Student: The target is a STAS/SEC14 domain-containing protein from Cytophagales.

Target sequence: MTKELINPFGRVYLSIKEDSQNRLIYVNWMGYLTEENVKTGAKAYTQALADAGYNCVLNDTRLIIGSWDHSMDWVINEWAPSAAKAGLKRFAMLANPESFGESSASTFLNQLKSFEAKSFDNLETAKKWLAAYSTVK

Starting minibinder: SGPEEVERLTLEALGKLVKKYGLTLDELEEAMLKTLRDLANDKSLSEEEREIAKEFIEVHEKRSPEERKAAMKELMEMVKNHMQ

Predicted structure:
């Protein structure tokens, strides 16, 4: 299953993919993000996680333009506890180390308490870390 | 990329107008459409970029009234974020 969310120009800002082979939800954020994009997107992929019965998310932020700091309080205080309730156990953040997105990722990881999360700059390394959690495939 | 450049140019133009005039959502919608029409006819842009501007207009014109309202609220936030 693949779901795409679009911005006012009709451009995709979030792709949500169920990866049944790796038992994870893969999400790929793109472009300029608003607070409403973050809320709508995070709620949508958390529902996809719950519906699939998976415990892992691969959160790809490499194509975000600019910072998503505007959403940090909501992400930490509202979304993260609800995602943990929905079954989220391991959250891999894929970030470009030279982007503003990396600064947001570092802030998120320093404040997060609801589930285990790590930042990666390589897709295959992130997948391996998530795969180590799941013993049922 | 072509679509990203047209989006950037549009947000930049709208940012100047919002900063100068403080547009309502209806005024933002009209400004967005005018900007995209201007880009669609801008000979300094590539043919691909001019076609993308036309596609952005078509996306909006296919929206229901409720979808247009939601899109303009989101666009205002995008414009304000771009101004920072």
């Amino acid at each position: 299953m693949t779901k795409e969310l679009i911005n006012p120009f009709g451009r995709v800002y979030l792709s949500i993919k169920e990866d049944s082979q790796n038992r994870l939800i893969y999400v790929n954020w793109m472009g300029y993000l608003t607070e409403e994009n973050v809320k709508t997107g995070a709620k949508a992929y958390t529902q996809a996680l719950a519906d699939a019965g998976y415990n892992c998310v691969l959160n790809d932020t490499r194509l975000i333009i600019g910072s998503w700091d505007h959403s940090m309080d909501w992400v930490i205080n509202e979304w993260a506890p609800s995602a943990a309730k929905a079954g989220l156990k391991r959250f891999a953040m894929l970030a470009n180390p030279e982007s503003f997105g990396e600064s947001s990722a570092s802030t998120f990881l320093n404040q997060l308490k609801s589930f285990e999360a790590k930042s990666f700059d390589n897709l295959e390394t992130a997948k391996k870390w998530l795969a180590a959690y799941s013993t049922v495939k | 990329s072509g679509p990203e450049e047209v989006e950037r140019l549009t947000l930049e133009a709208l940012g100047k107008l919002v900063k100068k005039y403080g547009l309502t959502l209806d005024e933002l919608e009209e400004a967005m459409l005018k900007t995209l029409r201007d880009l669609a006819n801008d000979k300094s842009l590539s043919e691909e970029e001019r076609e993308i501007a036309k596609e952005f207009i078509e996306v909006h014109e296919k929206r229901s009234p409720e979808e247009r309202k939601a899109a303009m609220k989101e666009l205002m936030e995008m414009v304000k974020n771009h101004m920072q």

All structures and binding outcomes here are computational predictions, not measurements.

The first round substitutes Glu74His and Met78Gln in the binder's fourth helix. What happens?

Tutor: Glu74 touches target Pro8 and hydrogen-bonds to Asn37, while Met78 lies against target Asn7, Pro8, Phe9 and Thr34. The pair is predicted to be severely damaging, with no reliable binding pose. Polar glutamine may suit the greasy Pro8–Phe9 surface poorly, and histidine may miss Asn37.

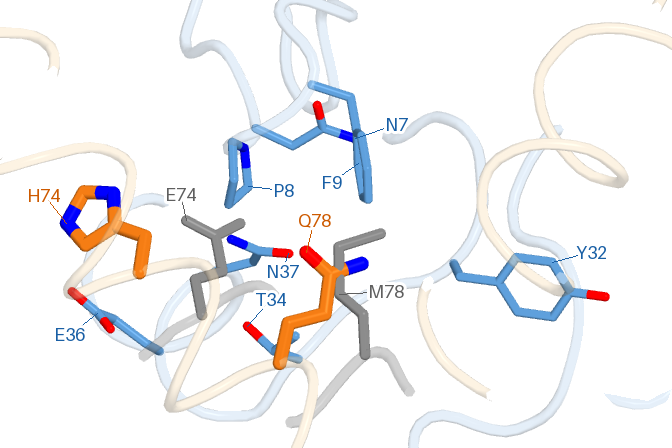
Met78Gln and Glu74His near target Pro8, Phe9 and Asn37, with old side chains gray, new ones orange and target residues blue. Throughout, dashed lines are the polar contacts of just the one model drawn; the discussion ignores those that don't recur across predictions.

Student: What about Leu11Ile with Ala71Val?

Tutor: Leu11, in the first helix, meets target Phe9 and Tyr32; Ala71, in the fourth, meets Pro8. These substitutions are predicted to be damaging, and the pose becomes uncertain. Both branch close to the backbone, which helices tend to dislike.

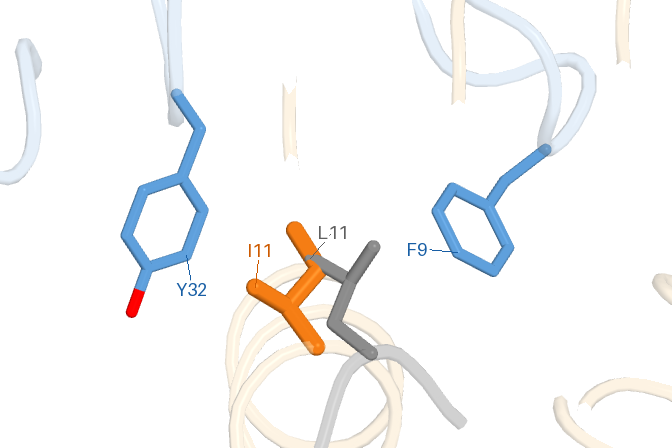
Leu11Ile beside target Phe9 and Tyr32.

Student: And Glu4Pro, Glu7Arg and Glu74Arg?

Tutor: Glu4 rests on target Ile65. Glu7 touches target Phe9, hydrogen-bonds to Asn7 and forms a salt bridge with Arg11, while Glu74 holds Pro8 and Asn37. The set is predicted to be highly damaging, leaving no dependable pose. Arginine at position 7 could turn attraction to Arg11 into repulsion, though the other substitutions may matter too.

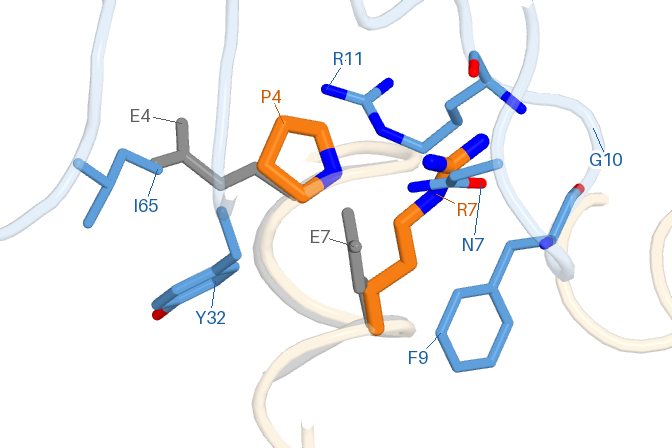
Glu7Arg and Glu4Pro overlaid on the earlier pose, near target Arg11 and Ile65.

Student: How do Pro3Leu and Val59Thr fare?

Tutor: Pro3, just before the first helix, touches target Arg11, and Val59, in the third, covers Gly10. A large loss of binding is predicted, without a convincing pose. Threonine might bury an unpaired hydroxyl, or losing proline might loosen the helix's start.

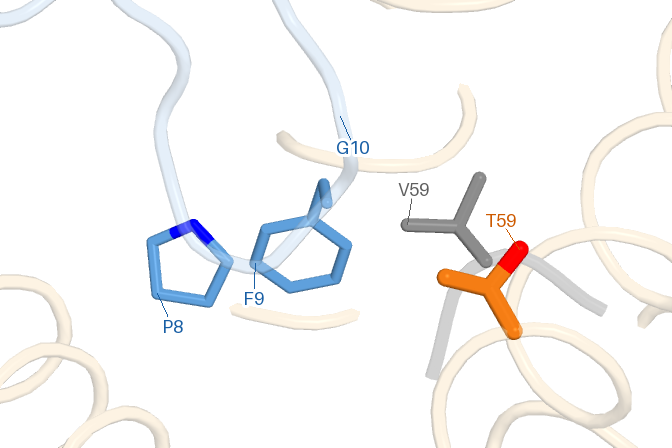
Val59Thr near target Pro8, Phe9 and Gly10.

Student: Next come Leu11Tyr, Phe56Met and Met78Ile.

Tutor: All three original side chains contact target Phe9, and Phe56, in the third helix, also meets Arg11. This combination is predicted to be damaging, and its placement is unclear. Perhaps the hollow around Phe9 needs particular shapes as well as hydrophobicity.

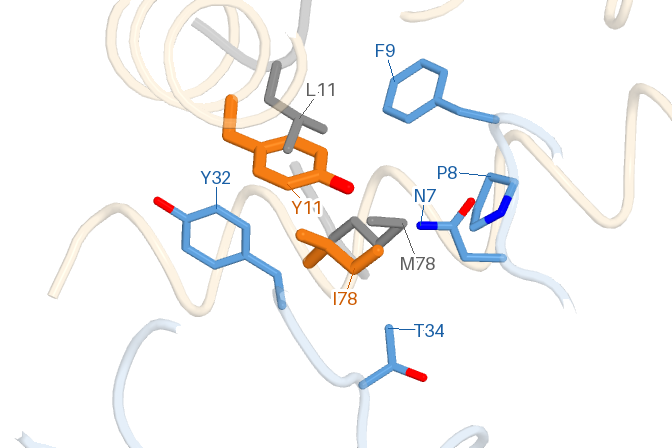
Met78Ile and Leu11Tyr around target Phe9, Tyr32 and Thr34.

Student: What of Phe56Tyr with Glu77Ser?

Tutor: Phe56 sits against target Phe9 and Arg11. Glu77 touches target Thr34 and hydrogen-bonds to the backbone of Glu35, whose negative charge is close by. The prediction is that the pair is damaging, with no settled pose. Tyrosine's hydroxyl may fit badly, or serine may weaken the fourth helix.

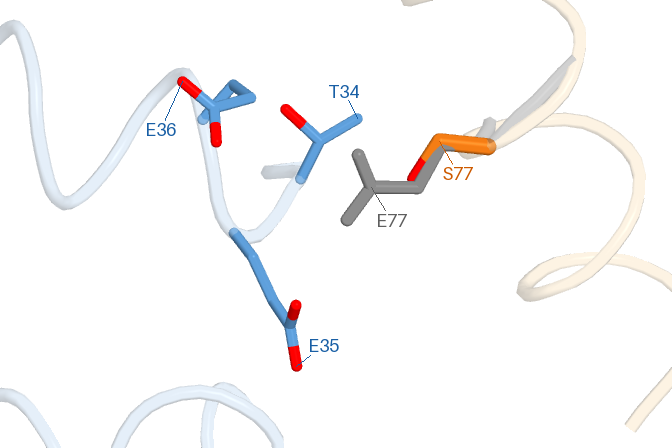
Glu77Ser overlaid on the earlier pose, beside target Thr34 and Glu35.

Student: And Glu7Ala with Ala71Gln?

Tutor: Glu7 engages target Asn7, Phe9 and Arg11, and Ala71 adjoins Pro8. These are predicted to be very damaging, and no trustworthy pose emerges. Alanine cannot make Glu7's polar bonds, while glutamine could crowd Pro8.

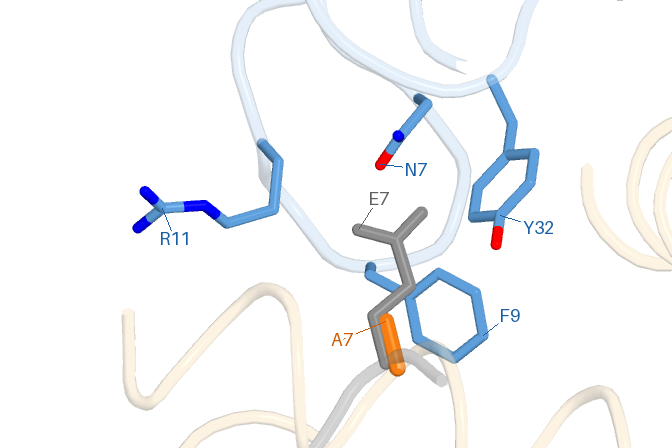
Glu7Ala near target Asn7, Phe9 and Arg11.

Student: What do Glu4Phe and Ile52Thr do?

Tutor: Glu4 contacts only target Ile65; Ile52, in the third helix, has no consistent target contact. Together they are predicted to be strongly advantageous, and this design replaces the starting one as the template. Phe4 spreads over target Met30, Gly31 and Ile65, while Thr52 just grazes Arg11. Binder Pro3 gains a backbone hydrogen bond to Arg11 and Met78 reaches Tyr32, although Glu7 loses its bond to Asn7. Covering a nonpolar patch with a ring is the likeliest explanation, but neither substitution appears alone.

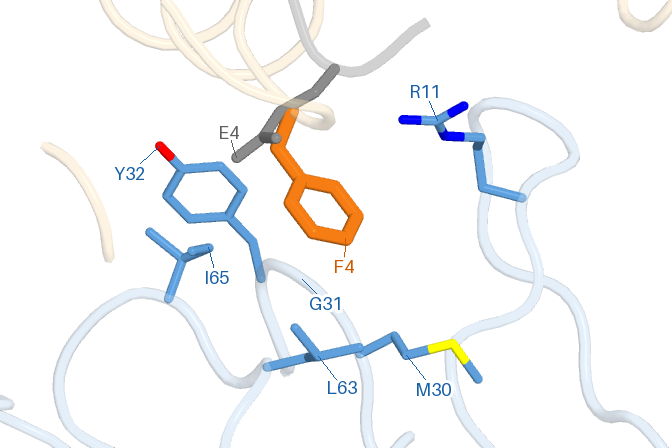
Glu4Phe beside target Met30, Gly31 and Ile65.

Student: From that template, what about Glu7Ser, Ala71Lys and Leu75Tyr?

Tutor: Glu7 now touches target Phe9 and Tyr32 and pairs with Arg11. Ala71 meets Pro8, and Leu75 meets Phe9. The trio is predicted to be severely damaging, with the pose unresolved. Serine may be too short, and the two larger residues may leave the target's loop too little room.

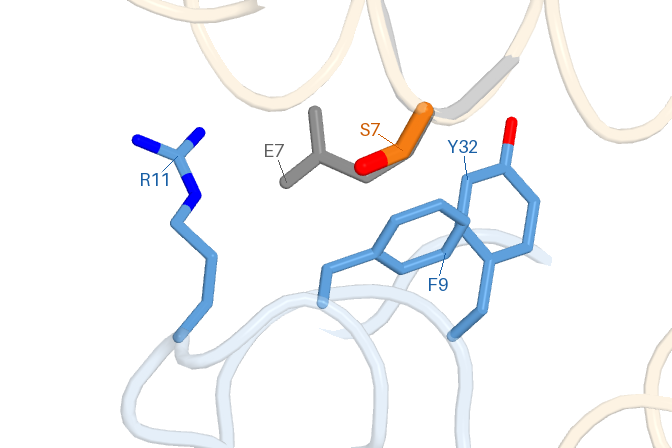
Glu7Ser overlaid on the earlier pose, near target Phe9, Arg11 and Tyr32.

Student: And Glu77Ala with His82Phe?

Tutor: Glu77 lies by target Thr34 and Glu35, and His82, late in the same helix, touches Tyr32. This pair is predicted to be advantageous and joins the template. Ala77 only brushes Thr34, giving up a hydrogen bond but removing the like charge near Glu35. Phe82 stays on Tyr32, perhaps as a better nonpolar partner. Serine also removed that charge, but it favors helices less and came with Phe56Tyr.

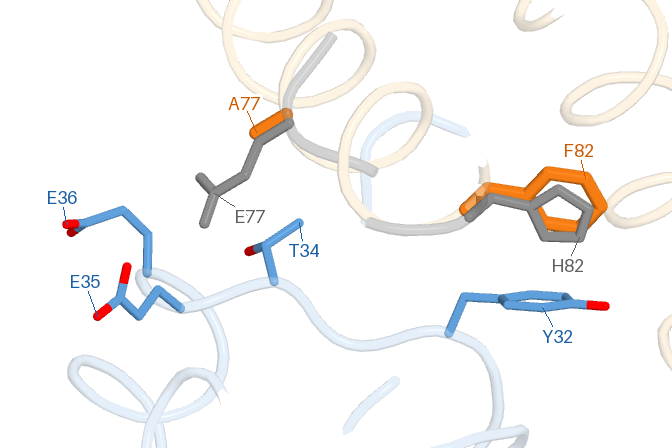
Glu77Ala and His82Phe near target Tyr32, Thr34 and Glu35.

Student: How about Glu7Gln, Thr10Val and Met32Phe?

Tutor: Glu7 contacts target Phe9, Tyr32 and Arg11, and Thr10 touches Phe9. Met32, in the binder's second helix, makes no lasting target contact. The set is predicted to be advantageous, so it carries forward. Gln7 hydrogen-bonds to target Asn7, and all three new residues touch Phe9, probably enclosing it better. Binder Glu55 takes over the salt bridge to Arg11, while Pro3's hydrogen bond and Ala71's contact with Pro8 disappear.

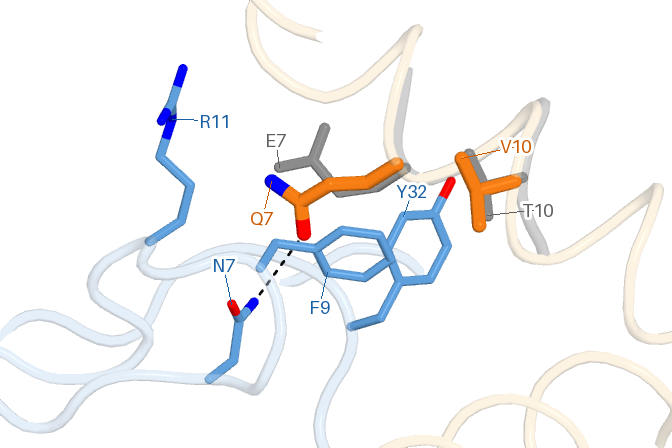
Glu7Gln and Thr10Val near target Asn7, Phe9 and Arg11.

Student: What follows from Leu11Tyr and Phe82Gln?

Tutor: Both original residues lie against target Tyr32, and Leu11 also touches Phe9. The substitutions are predicted to be highly damaging. Tyr11 keeps Phe9, but both new residues leave Tyr32 for Thr34. Binder Met78 picks up target Glu36, while Phe4 loses Met30, Arg63 stops packing against Pro8, and Glu74 loses Asn37. The binder seems to shift, possibly because of tyrosine's bulk.

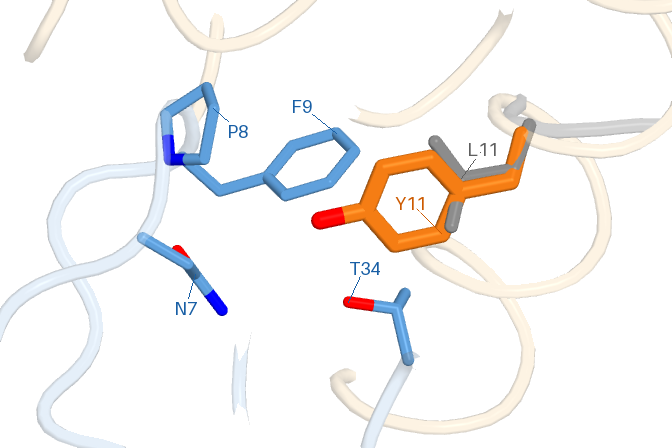
Leu11Tyr near target Phe9 and Thr34, with the old binder overlaid on the new pose.

Student: And Arg8Leu, Arg63Trp and Leu75Ile?

Tutor: Arg8, in the first helix, rests on target Tyr32. Arg63, in a loop, touches Pro8 and hydrogen-bonds to its backbone, and Leu75 meets Pro8 and Phe9. A very damaging effect is predicted, with no credible pose. Tryptophan probably cannot reproduce arginine's bond, though the blame may be shared.

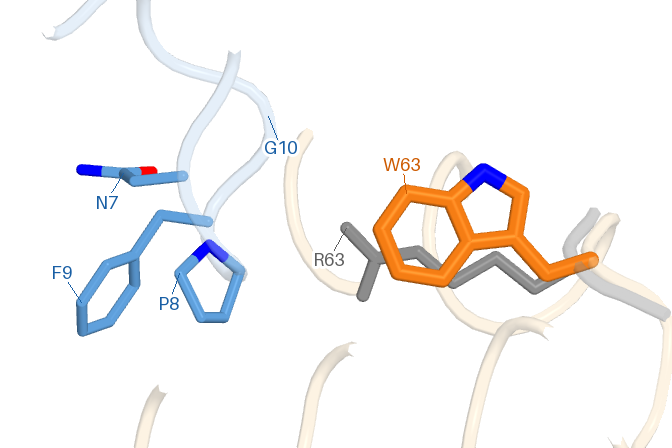
Arg63Trp overlaid on the earlier pose, beside target Asn7, Pro8 and Phe9.

Student: What about Phe32Arg, Glu55Ser and Glu74Ile?

Tutor: Phe32 touches target Phe9, Glu55 pairs with Arg11, and Glu74 contacts Pro8 and Asn37. These are predicted to be severely damaging, and the binder finds no clear placement. Plausible causes are a charge beside Phe9 and the removal of polar links to Arg11 and Asn37.

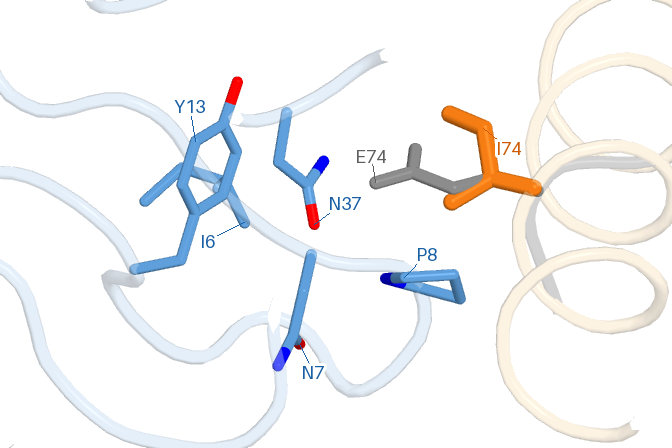
Glu74Ile overlaid on the earlier pose, near target Pro8 and Asn37.

Student: And Glu55Gln, Phe56Leu and Met78Leu?

Tutor: Glu55 and Phe56 both meet target Arg11, Phe56 also meets Phe9, and Met78 spans Pro8, Phe9, Tyr32 and Thr34. Though chemically mild, the set is predicted to be very damaging, leaving the pose in doubt. Glutamine cannot form the salt bridge, and leucine may replace neither the ring's breadth nor methionine's flexible reach.

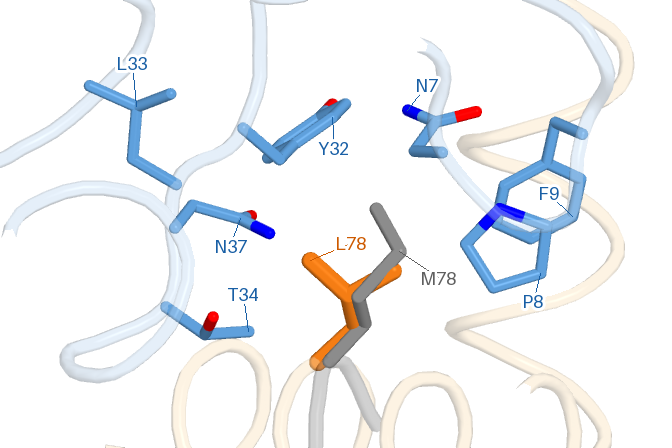
Met78Leu among target Pro8, Phe9, Tyr32 and Thr34.

Student: How do Phe56Thr and Asn81Thr turn out?

Tutor: Phe56 lies on target Phe9 and Arg11, while Asn81, in the fourth helix, skims Leu33, Thr34, Glu35 and His70. They are predicted to be damaging. Thr56 keeps Phe9 but loses Arg11, and Thr81 remains marginal. Binder Pro3 gains contact with Arg11, and Met78 loses Tyr32. The smaller residue at position 56 probably leaves a gap.

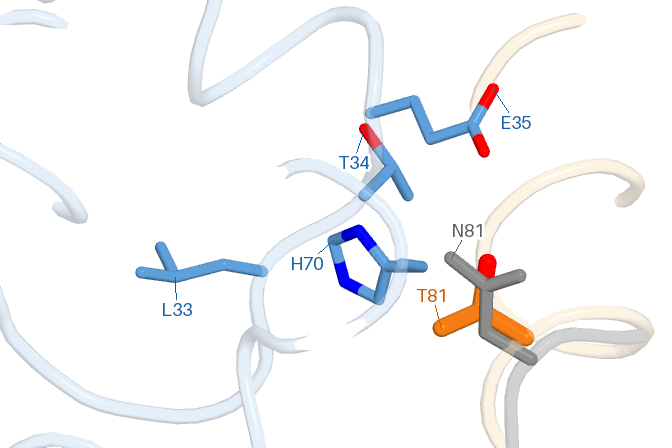
Asn81Thr near target Leu33, Thr34, Glu35 and His70.

Student: Which design is best overall?

Tutor: The template carrying Glu4Phe, Glu7Gln, Thr10Val, Met32Phe, Ile52Thr, Glu77Ala and His82Phe, which is predicted to bind far better than the start.

Its sequence is: SGPFEVQRLVLEALGKLVKKYGLTLDELEEAFLKTLRDLANDKSLSEEERETAKEFIEVHEKRSPEERKAAMKELMAMVKNFMQ

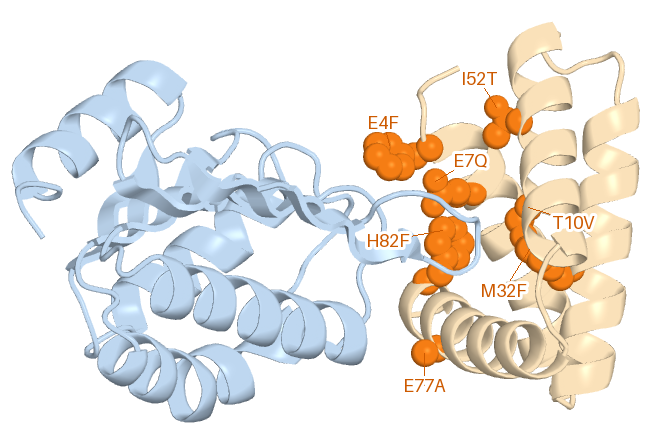
The whole final complex, with the target pale blue, the binder pale orange and side chains that differ from the start as orange spheres.

Student: So what does this target want from a binder?

Tutor: The predictions favor a close-fitting hydrophobic pocket for target Pro8 and Phe9, built from binder Val10, Leu11, Phe32, Phe56, Leu75 and Met78. They also favor rings at the edges: Phe4 over target Met30, Gly31 and Ile65, and Phe82 against Tyr32, which binder Arg8 also touches. The preferred polar links run from binder Gln7 to target Asn7, Glu55 to Arg11, Arg63 to the Pro8 backbone, and Glu74 to Asn37. Alanine appears to suit position 77, near the acidic Glu35.

They disfavor reshaping positions 11, 56, 75 or 78, enlarging Ala71, putting a short or positive residue at position 7, and removing the polar links at 55, 63 and 74. Because every round combines substitutions, each single-position preference remains an inference.